Mutating an antibody Fv against a DUF1659 protein

The target is a DUF1659 domain-containing protein from Vagococcus lutrae, possibly a single domain of it: MKEWISNQVELHFAVDGEEKMKKQTISNIIQNPAESDVLAYARLIERLVPEKMNLDSTVLVEKTRFTA

The starting antibody Fv has these variable domains: VH: QVQLVQSGGEVKKPGASVKVSCKASGYTSTFNLTSWVRQAPGQGLEWMGWIFSMFDRANYEQKFQGRVTMTTDTSTGTAYMELRSLTSDDTAVYYCARDEVYPRGEDAMLAMDVWGQGTTVTVSS VL: DIQLTQSPDSLAVSLGERATINCKSSQSLLLDIAGGDALAWYQQKPGQPPKLLIYWASTRASGVPDRFSGSGSGTDFTLTISSLQAEDVAVYYCQQDLTTPYTFGGGTKVDIK

In silico complex, binder last:
């Protein structure tokens, strides 16, 4: 049996003056989100973060359970 | 359904501070952006600022900068607004509101889809 | 800051008749990538908090009756109540979400004639 569990969106930020990237996770994303909606979320969040943080990428993470 | 429940009304003297709480009940998500809006008696709505709990980042309207502090306690799902150095001009009903994301194309707008019941703050000598 | 000017300040409309409320913005509220205007409408009944009616200028929020409609673009926007009901007695506010500080119109009070 295949059962969808959850989706998360990860926002990966490059931070001015820092070598390590920062990752922020948004939980409770609906199943099969539209690409345009994911990008809209990312654009909105980018407007809300400090100026020194620059969005590098947005990653959809899907968790699915398989049972026999 | 999501509900926002605010702390009770308060009477304050000029120069005092007030801290209003706003507790979310029902389901919650990690995207938690709370606006604070006030309404003086017989007047319209005035946006005071917001707090984005994901980054512990507040953005205040300029007239409140330096007098207001907005915070969150994510363990209890509660937002707080503290307004200091009160004057009679601060007499108002203070609302918290959840800003919800409404995507369109590859952009989005925010709108306040759930409002608390309001907290009346009266500042008198 | 973006100023929103509502007109009229108040109006009285007979039950079942059309109510029309205007909102004019000091600058365009169009978000080019979205292809939509960052404008919301709120209803505030006496003694109650505001309630979201419309977002993206013309999209009804969940649970809002279809007698409420929003229209307009750029700088000129309209909220229409096609057949006024007794429960529609309220003050109506437009609000822009293009940029901070977020601002509201001054409100339009709707009463029954």
């Amino acid at each position: 049996m295949k059962e969808w569990i959850s989706n998360q969106v990860e926002l990966h930020f490059a931070v001015d003056g820092e070598e390590k990237m920062k990752k922020q996770t948004i939980s409770n994303i609906i199943q099969n989100p539209a690409e345009s909606d994911v990008l809209a979320y990312a654009r909105l969040i980018e407007r809300l973060v400090p100026e020194k943080m620059n969005l590098d990428s947005t990653v959809l993470v899907e968790k699915t359970r398989f049972t026999a | 359904q999501v509900q926002l429940v605010q702390s009770g009304g308060e009477v304050k003297k000029p120069g005092a501070s007030v801290k209003v709480s706003c507790k979310a009940s029902g389901y919650t998500s990690t995207f938690n952006l709370t606006s604070w809006v006030r309404q003086a008696p017989g007047q319209g709505l005035e946006w005071m600022g917001w707090i984005f709990s994901m980054f512990d980042r507040a953005n205040y309207e300029q007239k409140f900068q330096g007098r207001v502090t907005m915070t969150t306690d994510t363990s209890t799902g509660t937002a707080y607004m503290e307004l200091r150095s009160l004057t009679s001009d601060d007499t108002a009903v203070y609302y918290c509101a959840r800003d919800e994301v409404y995507p369109r194309g590859e952009d989005a707008m925010l709108a306040m889809d759930v409002w608390g019941q309001g907290t009346t703050v009266t500042v008198s000598s | 800051d973006i100023q929103l000017t509502q007109s009229p300040d108040s109006l009285a409309v007979s039950l079942g008749e059309r109510a029309t409320i205007n909102c004019k913005s000091s600058q365009s509220l169009l978000l080019d990538i979205a292809g939509g205007d960052a404008l919301a409408w709120y209803q505030q009944k006496p003694g109650q908090p505001p309630k979201l009616l419309i977002y993206w200028a013309s999209t009804r929020a969940s649970g809002v009756p279809d007698r409420f409609s929003g229209s307009g673009s750029g700088t000129d926007f309209t909220l229409t109540i096609s057949s006024l009901q007794a429960e529609d007695v309220a003050v109506y506010y437009c609000q822009q979400d293009l940029t901070t500080p977020y601002t509201f119109g001054g409100g339009t009070k709707v009463d029954i004639k």

The site centers on a target helix running from Ser36 to Leu48, with Val49 and Pro50 just beyond it and strand residues Phe13, Gln24 and Ile26 alongside. The heavy-chain CDR loops make nearly all the starting contacts. Residues are numbered sequentially along each chain, not by an antibody convention. All structures and binding effects described here are computed, not measured. Each variant is compared with the parent sequence, the best design up to that point.

Heavy-chain Ala108Ile gives a poorer predicted binder. In CDR-H3, Ala108 rests against the target's Ala40 and Leu44 while its backbone hydrogen-bonds to Arg47. The variant cannot be placed reliably on the target, perhaps because a larger side chain does not fit so close to the helix.

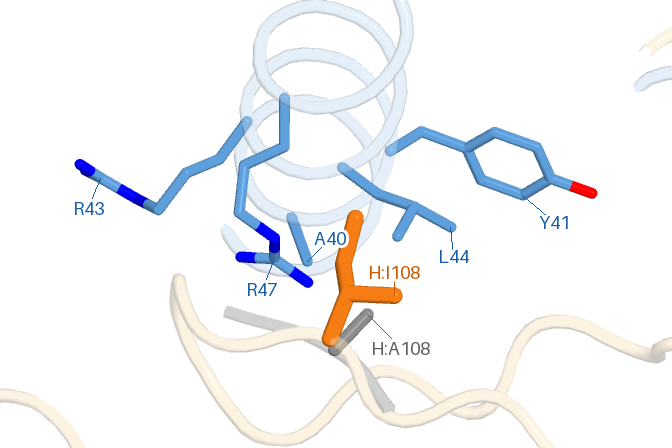
Heavy-chain Ala108Ile is overlaid on the parent pose near target Ala40, Leu44 and Arg47, with the old side chain gray, the new one orange and target residues blue. These views use one predicted model apiece and draw its polar contacts as dashes; the discussion ignores those that don't recur across predictions.

Heavy-chain Gly105Ala/Ala108Val is also a poorer predicted binder. Gly105 only grazes the target's Ser36, Asp37 and Ala40, and the variant's binding mode is uncertain. Both mutations add bulk beside the helix, and either could be responsible.

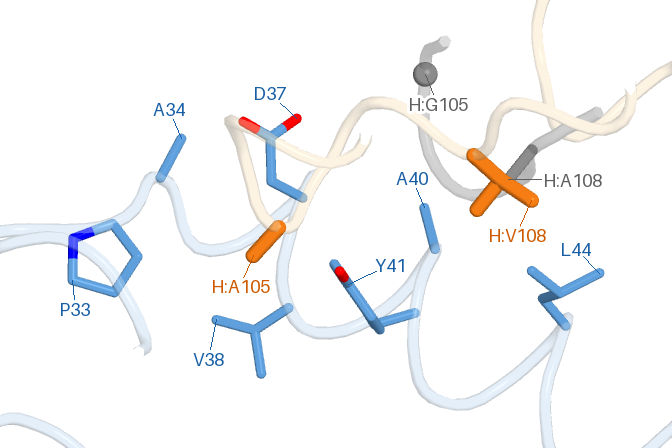
Heavy-chain Gly105Ala/Ala108Val is overlaid on the parent pose near target Asp37, Ala40 and Leu44.

With heavy-chain Phe55Arg/Gly105Pro, the Fv is a poorer predicted binder. Phe55 of CDR-H2 lies among the target's Phe13, Gln24, Ile45 and Val49, a mostly nonpolar setting ill suited to a charge. Proline also restricts a backbone that glycine leaves flexible. No dependable pose emerges to distinguish these explanations.

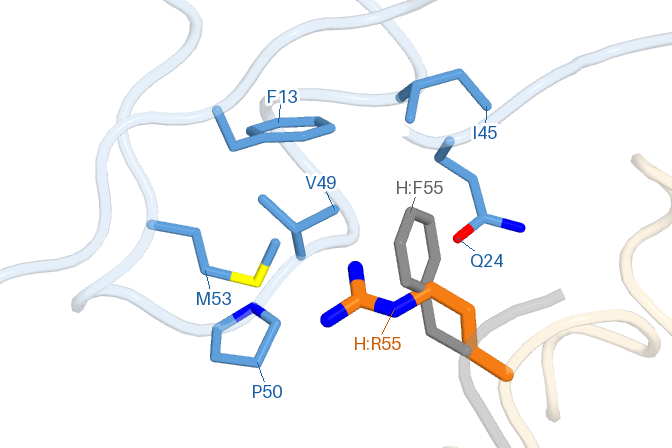
Heavy-chain Phe55Arg is overlaid on the parent pose near target Phe13, Gln24, Ile45 and Val49.

Heavy-chain Thr30Asp/Gly105Leu yields a poorer predicted binder. Thr30 of CDR-H1 hydrogen-bonds to the backbone of the target's Ser27, an interaction aspartate could also make, whereas leucine adds considerable bulk at position 105. Crowding is plausible, but the modelled complex is too uncertain to show it.

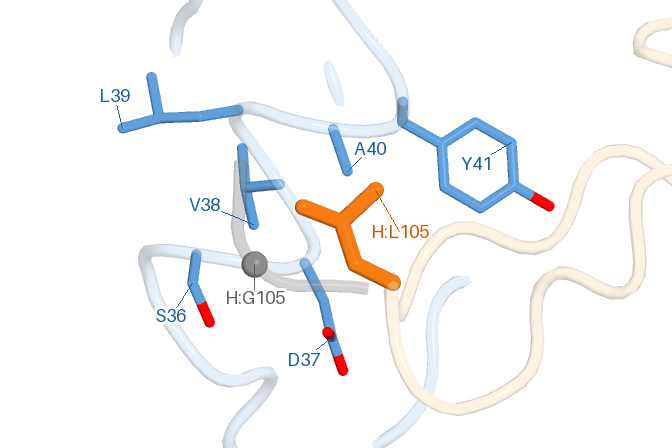
Heavy-chain Gly105Leu is overlaid on the parent pose near target Ser36, Asp37 and Ala40.

Heavy-chain Thr30Asp/Arg57His with light-chain Leu31Tyr makes a far better predicted binder. Asp30 keeps the hydrogen bond to the target's Ser27 backbone and now leans on Ile26. His57 meets both Val49 and Pro50 of the target, where arginine met only Pro50. Light-chain Tyr31 hydrogen-bonds to the target's Arg47, whereas leucine had no lasting contact.

Elsewhere, heavy-chain Leu33 reaches the target's Leu48. Heavy-chain Asp107 loses its salt bridge to target Arg47, and both it and light-chain Ile33 lose their packing against target Arg43. The new contacts apparently outweigh these losses, though no single mutation can be credited. This variant becomes the parent sequence.

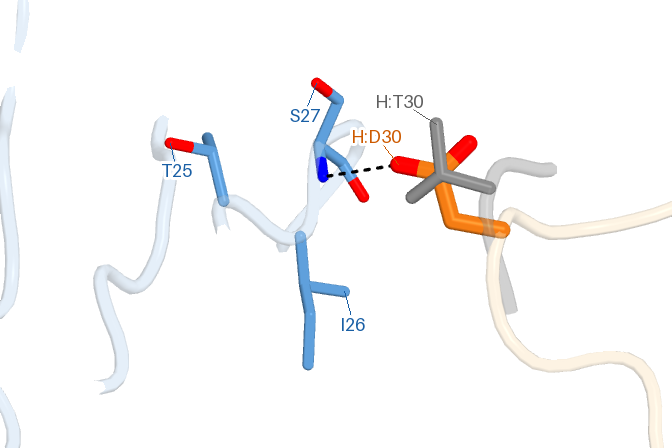
Heavy-chain Thr30Asp is shown beside target Thr25, Ile26 and Ser27.

Heavy-chain Asp30Phe/Phe31Tyr is a much poorer predicted binder, with no trustworthy pose. A phenyl ring at position 30 cannot hydrogen-bond to the target's Ser27. Tyrosine at 31 brings a hydroxyl to a ring that sat against the target's Tyr41, Ile45 and Leu48, where it may lack a polar partner.

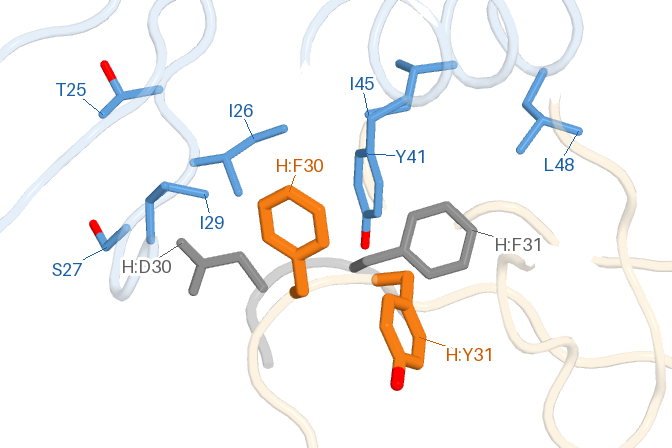
Heavy-chain Asp30Phe/Phe31Tyr is overlaid on the parent pose near target Ile26, Ser27, Tyr41, Ile45 and Leu48.

Heavy-chain Phe55Asn/Asp107Tyr/Ala108Asp likewise gives a far poorer predicted binder, and its placement is unresolved. Asparagine removes the ring that now contacts the target's Phe13, Gln24, Val49 and Met53. Tyrosine replaces an acid near the target's Arg43, and Asp108 puts a charge where alanine faced Ala40 and Leu44. Any of these could be costly.

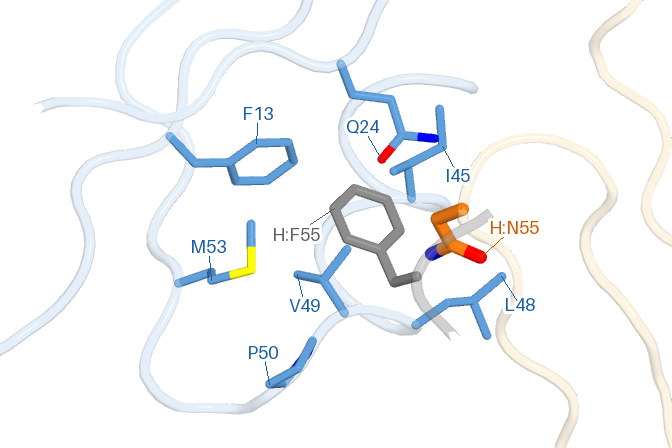
Heavy-chain Phe55Asn is shown with target Phe13, Gln24, Val49 and Met53.

Combining heavy-chain Phe52Ser/His57Tyr with light-chain Leu98Tyr produces a much poorer predicted binder. Phe52 covered the target's Ile45 and Leu48, and the small, polar serine holds neither. Tyr57 keeps the target's Pro50 but loses Val49, while light-chain position 98 makes no stable contact either way. Heavy-chain Phe55 and Leu110 pick up Ile45 and Leu48 respectively, apparently without replacing the lost packing.

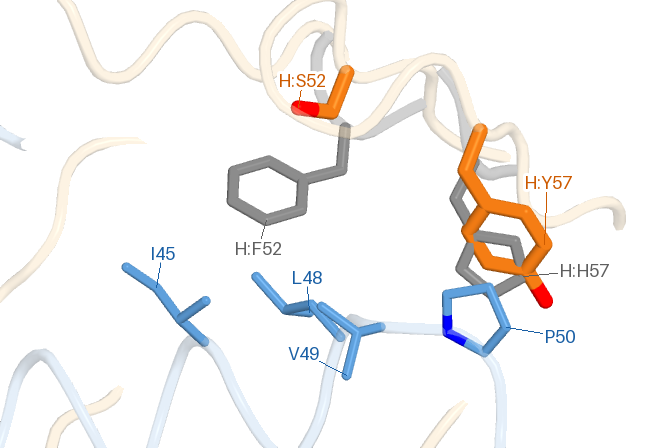
Heavy-chain Phe52Ser/His57Tyr is shown with target Ile45, Leu48, Val49 and Pro50.

Heavy-chain Ser29Gly with light-chain Asp97Thr is a better predicted binder. Neither position, in CDR-H1 and CDR-L3 respectively, holds a contact with the target before or after, so the interface does not explain the gain. An effect on loop shape is possible. Both mutations join the parent sequence.

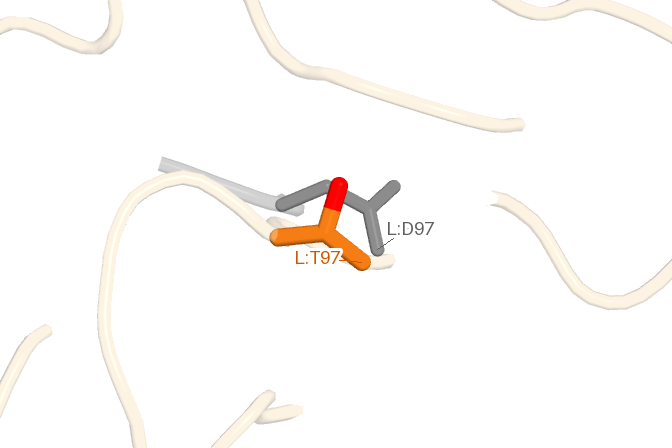
Light-chain Asp97Thr is shown, with no target residue near enough to draw.

A far poorer predicted binder results from heavy-chain Leu33Met/His57Met/Asp107Trp. The methionines keep their predecessors' target partners, Leu48 for position 33 and Val49 and Pro50 for position 57. Trp107 only skims the target's Ala40 and Arg43 and removes a negative charge near Arg47. Heavy-chain Phe31 and Trp50 both lose target Leu48, which may matter more than the contacts that heavy-chain Asp30 and Phe55 gain with Ser27 and Ile45.

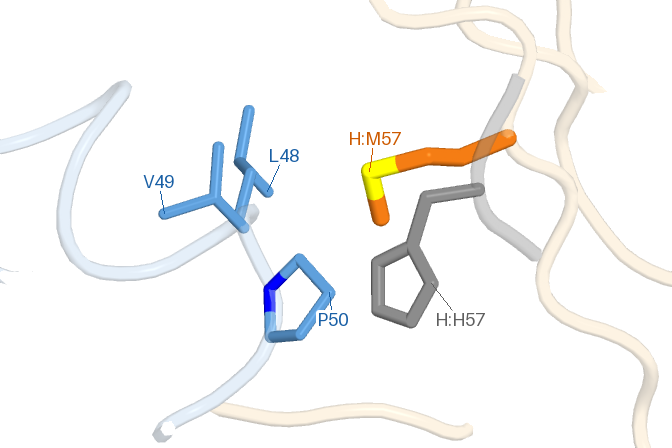
Heavy-chain His57Met is shown beside target Leu48, Val49 and Pro50.

Light-chain Asp32Glu makes the Fv a better predicted binder. Neither acid engages the target persistently, but heavy-chain Asp107 and light-chain Ile33 regain their packing against target Arg43, and heavy-chain Phe31 regains target Leu44. The longer side chain may act indirectly, by settling CDR-L1 and neighboring loops. Glu32 is carried into the parent sequence.

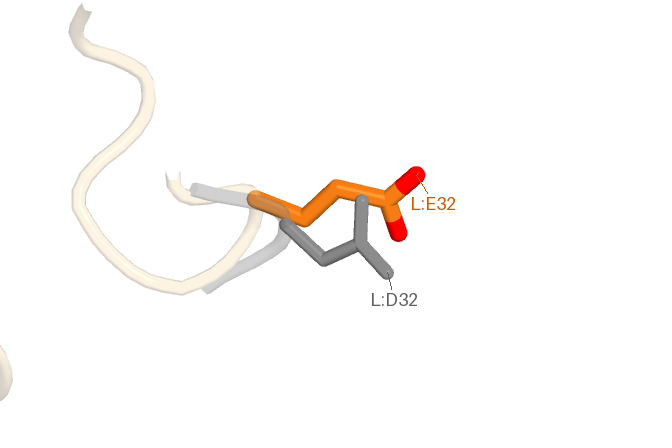
Light-chain Asp32Glu is shown, with no target residue within drawing range.

Heavy-chain His57Ile with light-chain Tyr102Ile is a much poorer predicted binder. Ile57 retains the target's Pro50 but not Val49, and light-chain position 102 gives up its faint contact with target Leu48. Heavy-chain Phe55 gains target Ile45. Both mutations replace a flat ring with a branched side chain, and their effects cannot be separated.

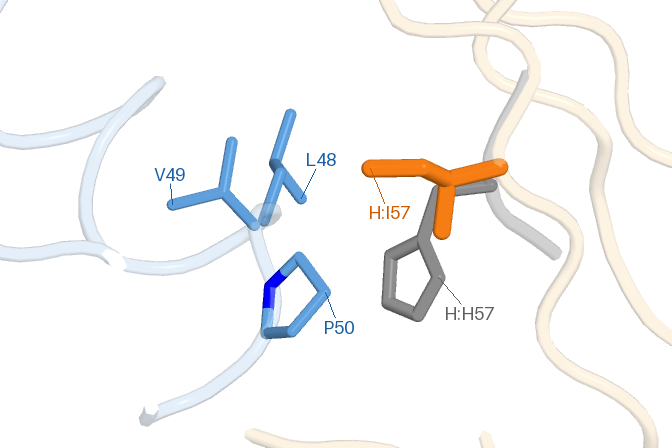
Heavy-chain His57Ile is shown with target Leu48, Val49 and Pro50.

Heavy-chain Ala108Leu alone gives a far poorer predicted binder. Leucine keeps the target's Ala40 and Leu44 and adds Tyr41, while heavy-chain Phe55 gains target Pro50. However, the backbone hydrogen bond to target Arg47 disappears. Heavy-chain Asp107 loses target Arg43 and its salt bridge to Arg47, which this parent has recovered, and heavy-chain Glu106 loses target Leu39. The extra bulk probably displaces CDR-H3, consistent with every larger residue tried here. Added hydrophobic contact can cost more than it brings.

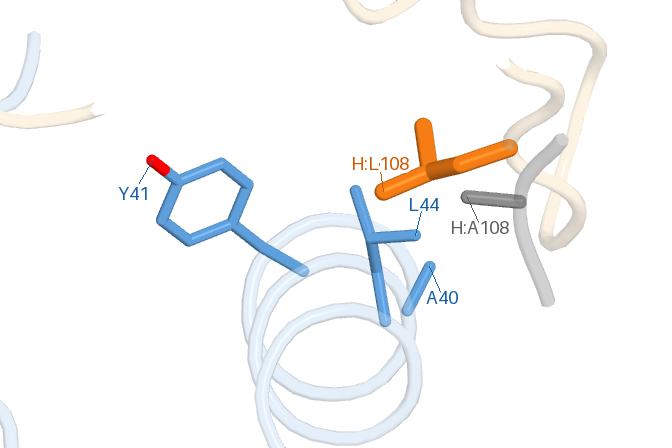
Heavy-chain Ala108Leu is shown against target Ala40, Tyr41 and Leu44.

Heavy-chain Tyr27Ile/Leu110Tyr is a much poorer predicted binder too. Tyr27 hydrogen-bonds to the target's Asn28, and isoleucine, with no polar group in its side chain, loses contact. Tyr110 meets the target's Leu44 just as leucine did. The missing hydrogen bond is the visible change, although the larger ring at 110 may also contribute.

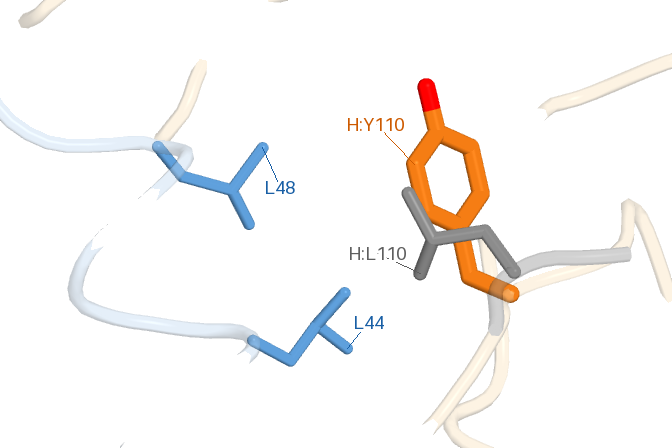
Heavy-chain Leu110Tyr is shown near target Leu44 and Leu48.

Heavy-chain Val101Ala leaves a far poorer predicted binder that cannot be positioned with confidence. Val101 nestles against the target's Tyr41 and Leu44, and alanine lacks two of its methyl groups. Since nothing else is mutated, the loss belongs to this position, most likely through weaker packing of CDR-H3 against the helix.

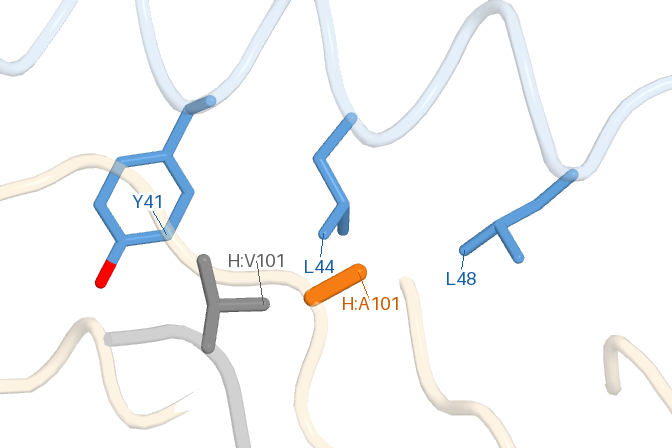
Heavy-chain Val101Ala is overlaid on the parent pose near target Tyr41, Leu44 and Leu48.

Heavy-chain Pro103Ala/Met109Leu is a poorer predicted binder. Ala103 brushes the target's Asp37 and Ala40 as proline did, while Leu109 loses methionine's marginal contact with Leu44. Heavy-chain Glu106 gains a salt bridge to target Arg43, but heavy-chain Phe31 loses target Leu44. Thinner coverage of Leu44, or a looser loop without proline, could account for the decline.

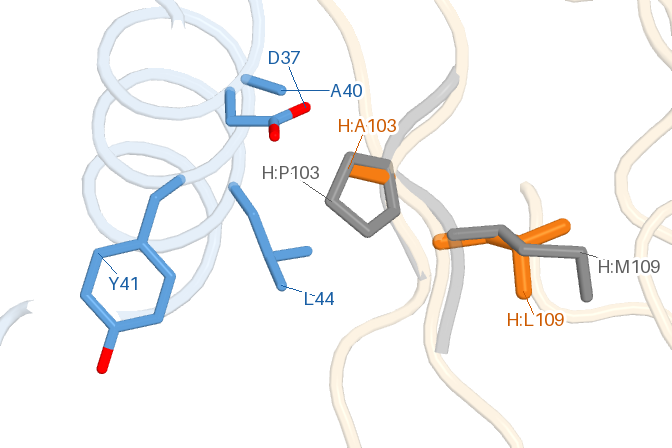
Heavy-chain Pro103Ala/Met109Leu is shown with target Asp37, Ala40 and Leu44.

Heavy-chain Tyr27Arg/Phe52Tyr/Gly105Ala yields a much poorer predicted binder with no reliable binding mode. Arginine replaces the hydrogen-bond partner of the target's Asn28, tyrosine brings a hydroxyl toward the nonpolar Ile45 and Leu48, and alanine adds a methyl near the start of the helix. Their individual effects are unknown.

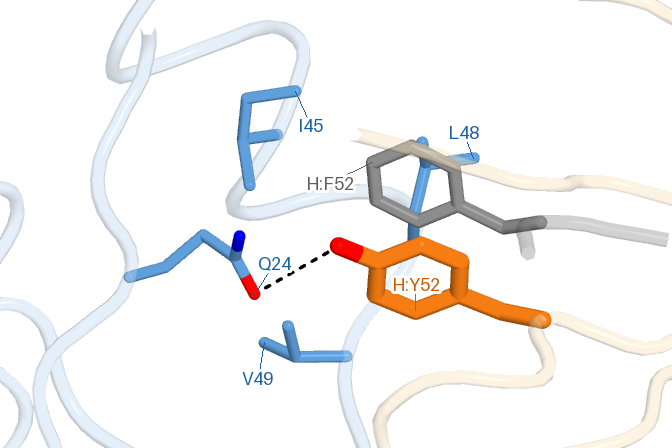
Heavy-chain Phe52Tyr is shown with target Gln24, Ile45, Leu48 and Val49.

The best design overall carries heavy-chain Ser29Gly/Thr30Asp/Arg57His and light-chain Leu31Tyr/Asp32Glu/Asp97Thr. It is a far better predicted binder than the starting Fv, and its interface is modelled with confidence.

Its sequences are: VH: QVQLVQSGGEVKKPGASVKVSCKASGYTGDFNLTSWVRQAPGQGLEWMGWIFSMFDHANYEQKFQGRVTMTTDTSTGTAYMELRSLTSDDTAVYYCARDEVYPRGEDAMLAMDVWGQGTTVTVSS VL: DIQLTQSPDSLAVSLGERATINCKSSQSLLYEIAGGDALAWYQQKPGQPPKLLIYWASTRASGVPDRFSGSGSGTDFTLTISSLQAEDVAVYYCQQTLTTPYTFGGGTKVDIK

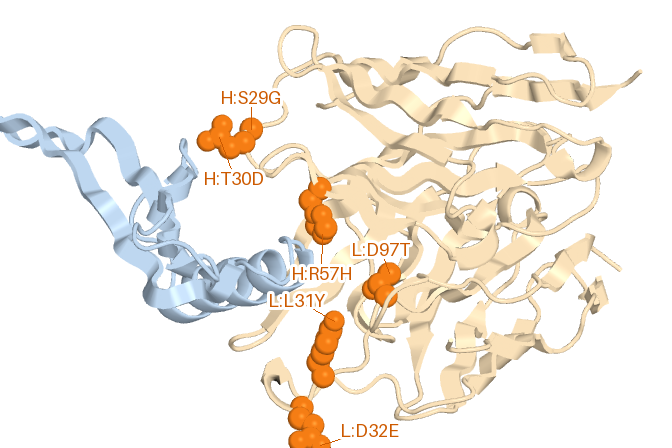
The final complex is shown with the target pale blue, the binder pale orange and the side chains that differ from the start as orange spheres.

For this target, the predictions favor close hydrophobic coverage of Tyr41, Leu44, Ile45 and Leu48, supplied by heavy-chain Phe31, Leu33, Trp50, Phe52, Val101 and Leu110. Heavy-chain Met54, Phe55 and His57 extend that coverage from the target's strands to Val49 and Pro50. Around this core, they favor hydrogen-bonding side chains at heavy-chain 27 and 30, for target Asn28 and Ser27. The target's Arg43 and Arg47 are met by the CDR-H3 backbone, acidic heavy-chain Asp107, and light-chain Tyr31 and Ile33, with Tyr31 resting against Arg47 in the final model. Light-chain Glu32 appears to help indirectly.

The clearest changes to avoid, each tested alone, are enlarging heavy-chain Ala108 and trimming Val101. The predictions also lean toward keeping heavy-chain Gly105 and against adding polar groups at heavy-chain 31, 52 and 55, although those positions were mutated only in combination with others.